The target is 3-dehydroquinate dehydratase 1.

Target sequence: MSNIIIVINGPNLNMLGKREPGIYGGKTLKDIENDCVNAGADLGFSVEFRQSNHEGVLVDWLHEAGERAAGVVINPGAYSHTSIALHDAIRAISTPVVEVHISNIHAREEFRHKSMVSPAAKGMICGFGPYGYVMALHALKNITA

Starting antibody Fv, numbered sequentially along each chain: VH: QVQLQESGPGLVKPSETLSLTCTVSGFFISNYSWHWVRQAPGKGLEWLGVIYYYGDTYYNTPFTSRLTISVDTSKNQFSLKLSSVTAADTAVYYCARQDKSTIKHWGQGTLVTVSS VL: EIVLTQSPDFQSVTPKEKVTITCRASQSIYYSLHWYQQKPDQSPKLLIKHADILQSGIPSRFSGSGSGTDFTLTINSLEAEDAATYYCQQSFDRPWTFGQGTKLEIK

This is the structural model for those sequences.
Amino acid sequence: MSNIIIVINGPNLNMLGKREPGIYGGKTLKDIENDCVNAGADLGFSVEFRQSNHEGVLVDWLHEAGERAAGVVINPGAYSHTSIALHDAIRAISTPVVEVHISNIHAREEFRHKSMVSPAAKGMICGFGPYGYVMALHALKNITA
Amino acid sequence: QVQLQESGPGLVKPSETLSLTCTVSGFFISNYSWHWVRQAPGKGLEWLGVIYYYGDTYYNTPFTSRLTISVDTSKNQFSLKLSSVTAADTAVYYCARQDKSTIKHWGQGTLVTVSS
Amino acid sequence: EIVLTQSPDFQSVTPKEKVTITCRASQSIYYSLHWYQQKPDQSPKLLIKHADILQSGIPSRFSGSGSGTDFTLTINSLEAEDAATYYCQQSFDRPWTFGQGTKLEIK
Repeated sequence: MSNIIIVINGPNLNMLGKREPGIYGGKTLKDIENDCVNAGADLGFSVEFRQSNHEGVLVDWLHEAGERAAGVVINPGAYSHTSIALHDAIRAISTPVVEVHISNIHAREEFRHKSMVSPAAKGMICGFGPYGYVMALHALKNITA
Repeated sequence: QVQLQESGPGLVKPSETLSLTCTVSGFFISNYSWHWVRQAPGKGLEWLGVIYYYGDTYYNTPFTSRLTISVDTSKNQFSLKLSSVTAADTAVYYCARQDKSTIKHWGQGTLVTVSS
Repeated sequence: EIVLTQSPDFQSVTPKEKVTITCRASQSIYYSLHWYQQKPDQSPKLLIKHADILQSGIPSRFSGSGSGTDFTLTINSLEAEDAATYYCQQSFDRPWTFGQGTKLEIK
């Protein structure tokens, strides 16, 4: 049985800790990776932590996760609001996917309120900062138990 | 059962456009992502590019200005056009289907020779 | 671009022996590495995907291992029909790339 969780991060998340700290806080993506690896290990998961600015790469990683992972945590960045390709990739796999946003997207601009990803995902967590990733790992532990 | 067949001219003159078509049977072409891969005589495999199921393309760096991959859903075909060819483009050309995260189904390959 | 370097380029092998082919990636690709077999005048055939998942219809003497940057294809007890060229290929990032190939011949 797979114990692998793939954590997938979309565009601009490689810049965390440098841009808009009032919105995203000061943690870097590497800090979040360390949090996910440590929390995952406590839950019995092996965490793989990935980031890309390119939609096609994120799609391919979702397909890969469908073949070898027990679950996915995805922060799609801006593609959350626009990407039918990510939506369809998630729908094409049986692996549970949890969408995460660091900010509360519903408290931001109108164009951020809709996610193309969340209707295909198992659920969504937003507004709890980097801890949302850890919450998603716990959700996956419960879903896969 | 997926079947892929490359077709097109086996001989192309230098500076002209190499044009190949892959005919797909057994599946609807619009449901998958499709690749072209080539192999020069006696050499290794070289990935050329992909057309994704959602319509976007990505071409390997040396080919970004010369390569076009497109789909004709009415004929259940996808195609490759490589402009301004030279002898270095002589190769066996394979069309292939992406199965989830990697290539599994390959055409039989067609040799294209670039020569005067 | 992610470079895949295979070793050896060529190996002459005796039937029934264990054969090991390696593939090294220029950066971590986690498990996004696949192995193909190509016999003369034939299309490549997928043997193993995601480093260690043996494909249906492939003999169990084939196995894959590794992760990150270092990967191995193993043939336990080589058969004469295994004489071919073997390629690793990564799907982690675009452009997708192949290793240069390893040719196995029977002594």

All structures and changes in binding described here come from computation, not measurement.

Is it correct to say that the VL F92P variant outperforms the starting design in binding the target? No, it is predicted to do far worse. In CDR-L3, F92 rests against target R50 and W61, and its backbone hydrogen-bonds to W61. With proline, no reliable binding pose emerges, possibly because it removes the aromatic surface and constrains the loop.

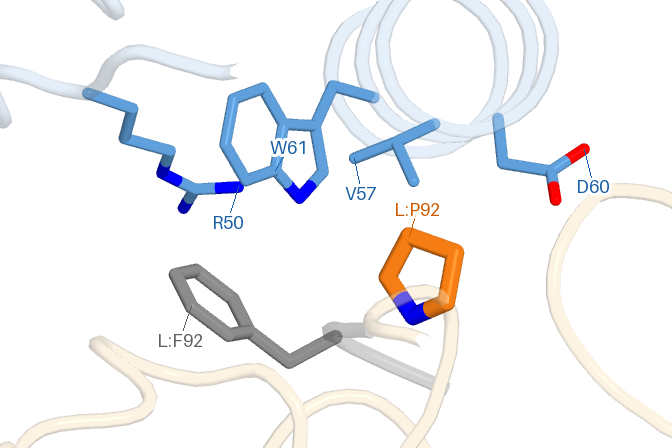
VL F92P, with the old side chain in gray, the new one in orange, and target R50, V57, D60 and W61 in blue. These views use one predicted model apiece and draw its polar contacts as dashes; some don't hold up in repeat predictions, and the text doesn't count them.

If VH D99K and S101H were the only differences from the working design, still the starting sequence, would binding remain the same? No, predicted binding falls sharply. In CDR-H3, D99 has no lasting target contact, while S101 sits against target H63 and E64 and hydrogen-bonds to E67. The variant cannot be placed with confidence. Histidine may crowd the serine's site, but the charge reversal could also be responsible.

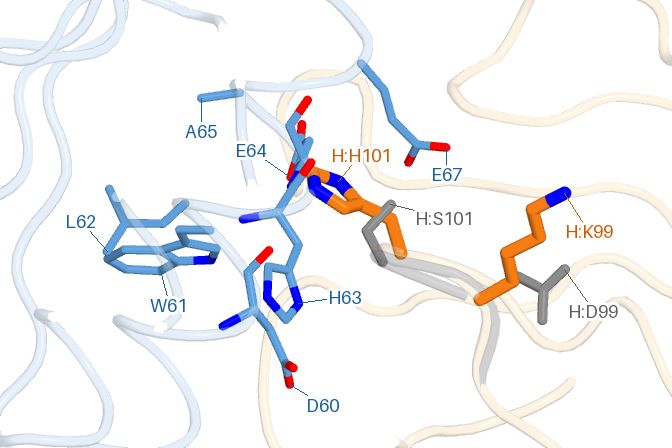
VH D99K and S101H, overlaid on the working design's pose near target H63, E64 and E67.

Would VL Y30W and H50Y likely compromise the binder's hold on the target? Yes, the modelled hold suffers badly. Y30 in CDR-L1 lies against target E48 and R50 and hydrogen-bonds to the F49 backbone. VL H50 in CDR-L2 meets target E64, E67 and R68, hydrogen-bonding to E67. Either larger ring might disturb these bonds, though the variant's pose is too uncertain to tell.

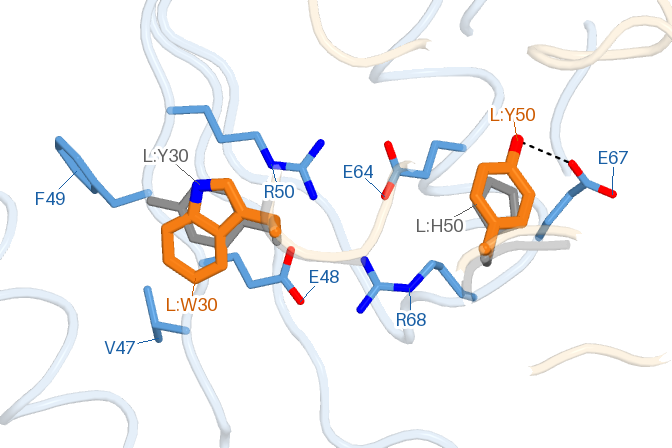
VL Y30W and H50Y beside target E48, F49, R50, E64, E67 and R68.

Do VH D99E and S101R make this antibody a weaker binder? Yes, it is predicted to be far weaker, with no dependable pose. Position 99 keeps its charge this time, while the serine beside target H63, E64 and E67 again becomes bulkier. This suggests limited room at 101, although neither mutation is tested alone.

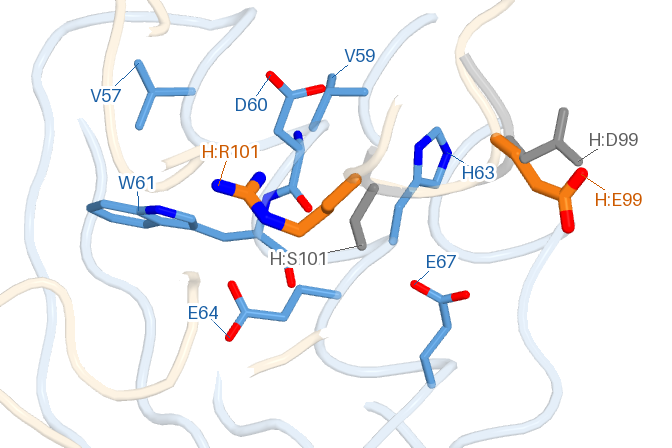
VH D99E and S101R, overlaid on the working design's pose near target D60, H63, E64 and E67.

After VH K100R, does the antibody bind more or less avidly? Much less avidly, by prediction. K100 in CDR-H3 leans on target E67 and hydrogen-bonds through its backbone to target H63. Arginine preserves the charge, so its broader tip may be the difficulty, but there is no trustworthy pose to confirm this.

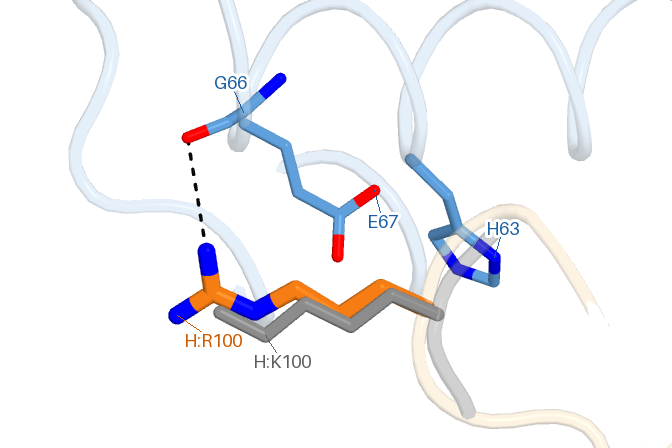
VH K100R with target H63, G66 and E67.

Is it correct to say that the VL W96R variant outperforms the working design? Yes, its computed binding is far better. W96 in CDR-L3 only grazes target D60, whereas arginine forms a salt bridge with it. A flexible, positive side chain probably suits this helical carboxylate better than a neutral ring does. W96R joins the working design.

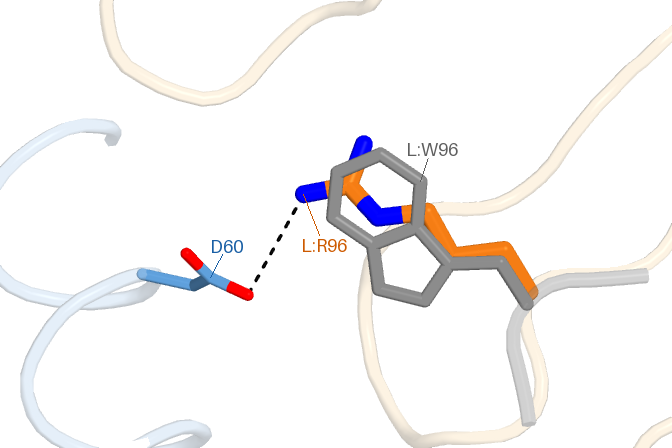
VL W96R with target D60.

If VL Y30E and S32T were the only differences from the updated working design, would binding remain the same? No, it is expected to drop steeply, and the pose becomes uncertain. Glutamate replaces the ring lying on target E48 and R50 and may repel E48. Threonine adds a methyl group that could upset the hydrogen bond from VL S32 to target E64. Their effects cannot be separated.

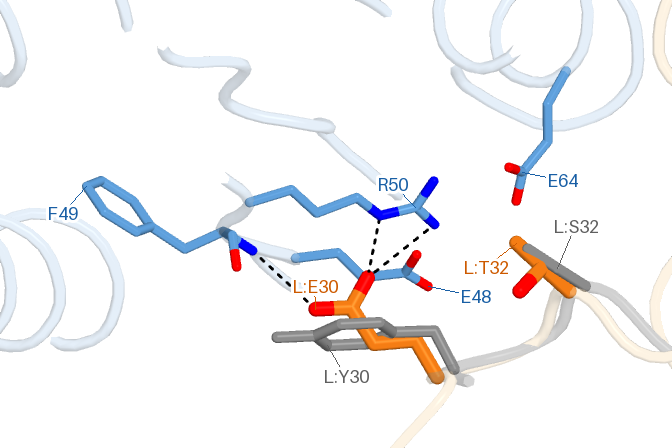
VL Y30E and S32T near target E48, F49, R50 and E64.

Would VH Y52K and Y53V likely compromise the hold on the target? Yes, the predicted loss is large. In CDR-H2, Y52 covers target G56, while Y53 contacts target V59 and hydrogen-bonds to the A85 backbone. The new contacts are unresolved, but lysine lacks a flat face to lay over glycine, and valine has neither tyrosine's reach nor its hydroxyl.

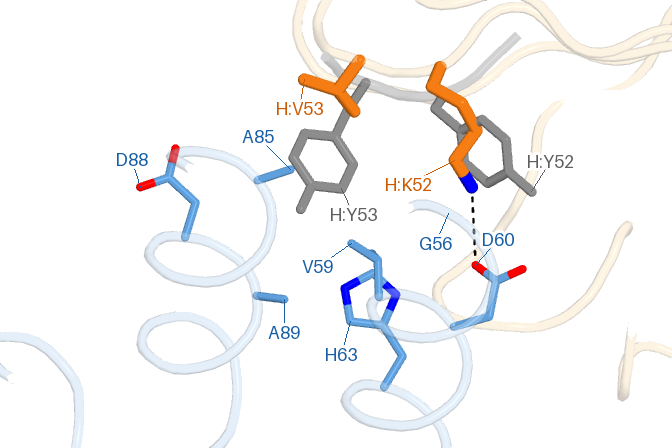
VH Y52K and Y53V near target G56, V59, D60 and A85.

Do VH Y53R and VL F92Y make this a weaker binder? Yes, much weaker in the prediction, which settles on no clear pose. Arginine may fit poorly against the nonpolar target V59, or the added hydroxyl at VL 92 may disturb packing with target R50 and W61.

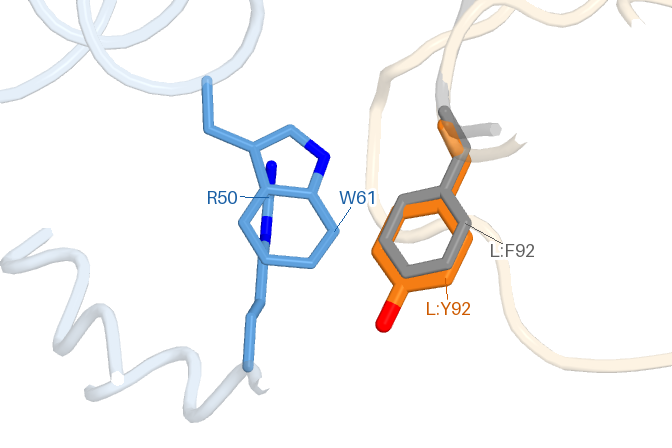
VL F92Y beside target R50 and W61.

After VL H50E and I53Q, does the antibody bind more or less avidly? Far less avidly, according to the modelling, and its placement is unreliable. I53 in CDR-L2 merely brushes target E67 and R68. H50E is the likelier cause, since it would put a negative charge beside target E64 and E67, but the pairing leaves this unproven.

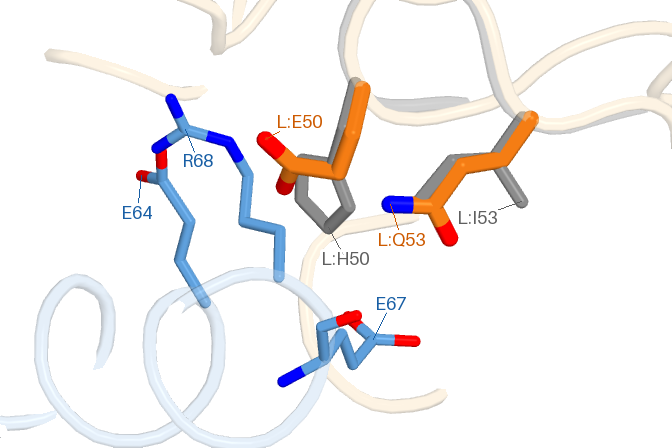
VL H50E and I53Q, overlaid on the working design's pose beside target E64, E67 and R68.

Is it correct to say that the variant with VL Y31W and F92I outperforms the working design? No, it is predicted to underperform. W31 keeps the tyrosine's contact with target R68 and adds E48. VL I92 retains the packing against target R50 and W61 and the backbone hydrogen bond. These contacts do not explain the decline, and they show that touching more of the target need not help.

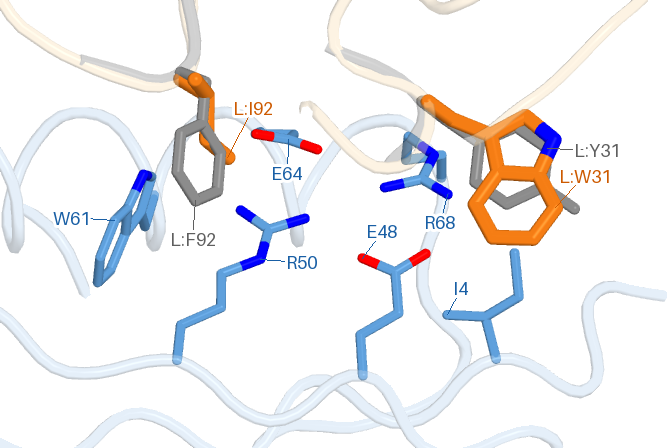
VL Y31W and F92I with target E48, R50, W61 and R68.

If VL I53M and Q55L were the only differences from the working design, would binding remain the same? No, it is predicted to increase. Methionine, like isoleucine, only skims target E67 and R68, and neither residue at VL 55 steadily touches the target. The contacts offer no explanation, and both CDR-L2 mutations are carried forward.

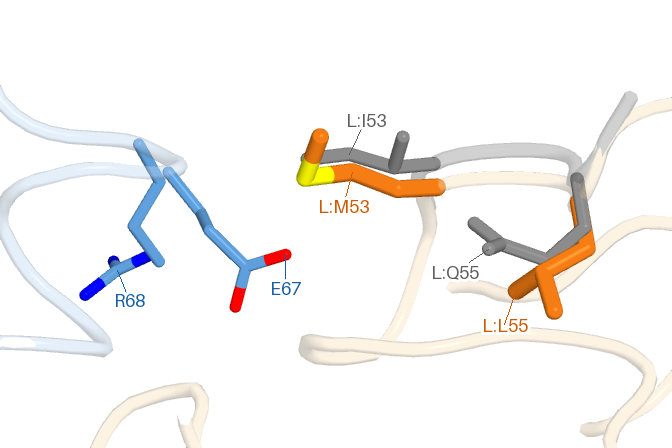
VL I53M and Q55L with target E67 and R68.

Would VH Y54G and VL M53K likely compromise the hold on the target? Yes, the computed hold loosens greatly. Glycine gives up the tyrosine's packing on target A85 and its hydrogen bond to the G56 backbone, while lysine loses the faint contact with target E67 and R68. VH Y53 also lets go of target V59 and A85, suggesting that VH Y54 helps position its neighbor. A new contact between VL R94 and target H54 does not compensate.

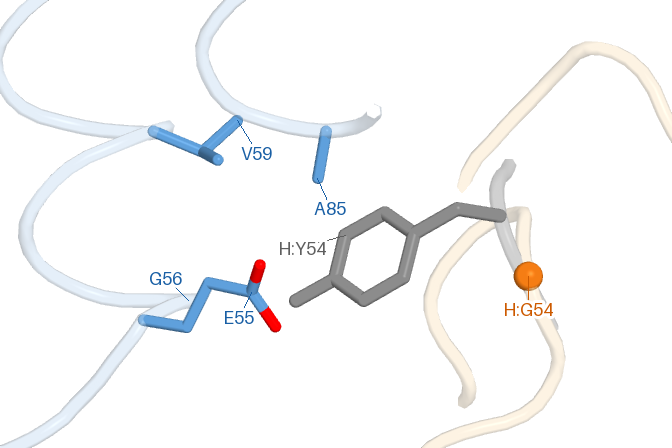
VH Y54G near target E55, G56, V59 and A85.

Do VL Y31G and R94I make this a weaker binder? No, it is predicted to be a stronger one. Glycine trades packing on target R68 for glancing contact with E48, E64 and R68. In CDR-L3, I94 rests on target V57 as arginine does, perhaps as a better nonpolar match. Elsewhere, VH Y52 gains packing and a hydrogen bond with target D60, VH Y54 reaches target E55, and VH S101 leaves target H63. The interface may be settling differently, but neither mutation can take sole credit. Both are kept.

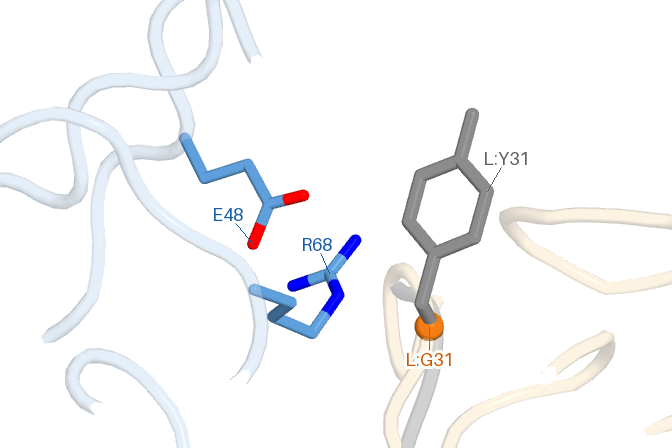
VL Y31G beside target E48 and R68.

The best design overall carries VL Y31G, I53M, Q55L, R94I and W96R. It has a confidently modelled interface and is predicted to bind far better than the start.

Final sequence: VH: QVQLQESGPGLVKPSETLSLTCTVSGFFISNYSWHWVRQAPGKGLEWLGVIYYYGDTYYNTPFTSRLTISVDTSKNQFSLKLSSVTAADTAVYYCARQDKSTIKHWGQGTLVTVSS VL: EIVLTQSPDFQSVTPKEKVTITCRASQSIYGSLHWYQQKPDQSPKLLIKHADMLLSGIPSRFSGSGSGTDFTLTINSLEAEDAATYYCQQSFDIPRTFGQGTKLEIK

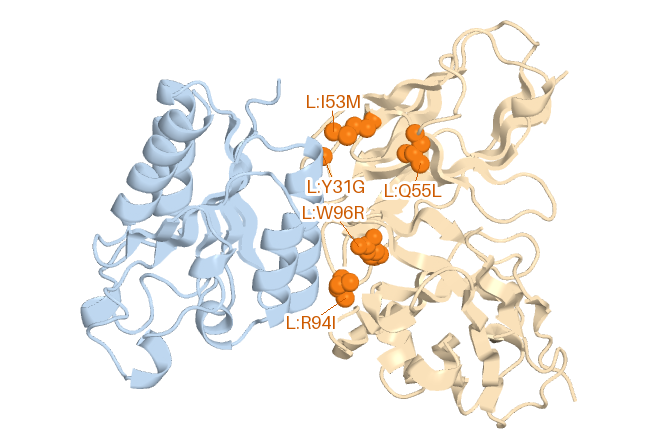
The final complex, with the target in pale blue, the binder in pale orange and side chains that differ from the start as orange spheres.

The predictions favor a binder that meets this target's acidic helix with positive charges and hydrogen-bond donors. The clearest case is arginine at VL 96, which pairs with target D60 alongside VH Y52 and Q98. VL S32 hydrogen-bonds to target E64, while VL K49 and H50 engage target E67.

Around these contacts, they favor aromatic side chains: VH Y52, Y53, Y54 and Y58 across target H54, G56, V59 and A85, and VL Y30 and F92 across target E48, R50 and W61. Glycine at VL 31 and nonpolar residues at VL 53, 55 and 94 are supported only as paired mutations.

They argue directly against proline at VL 92 and arginine at VH 100. Paired variants also suggest avoiding bulk at VH 101, acidic or larger residues at VL 30 and 50, and removal of the tyrosines at VH 52 to 54.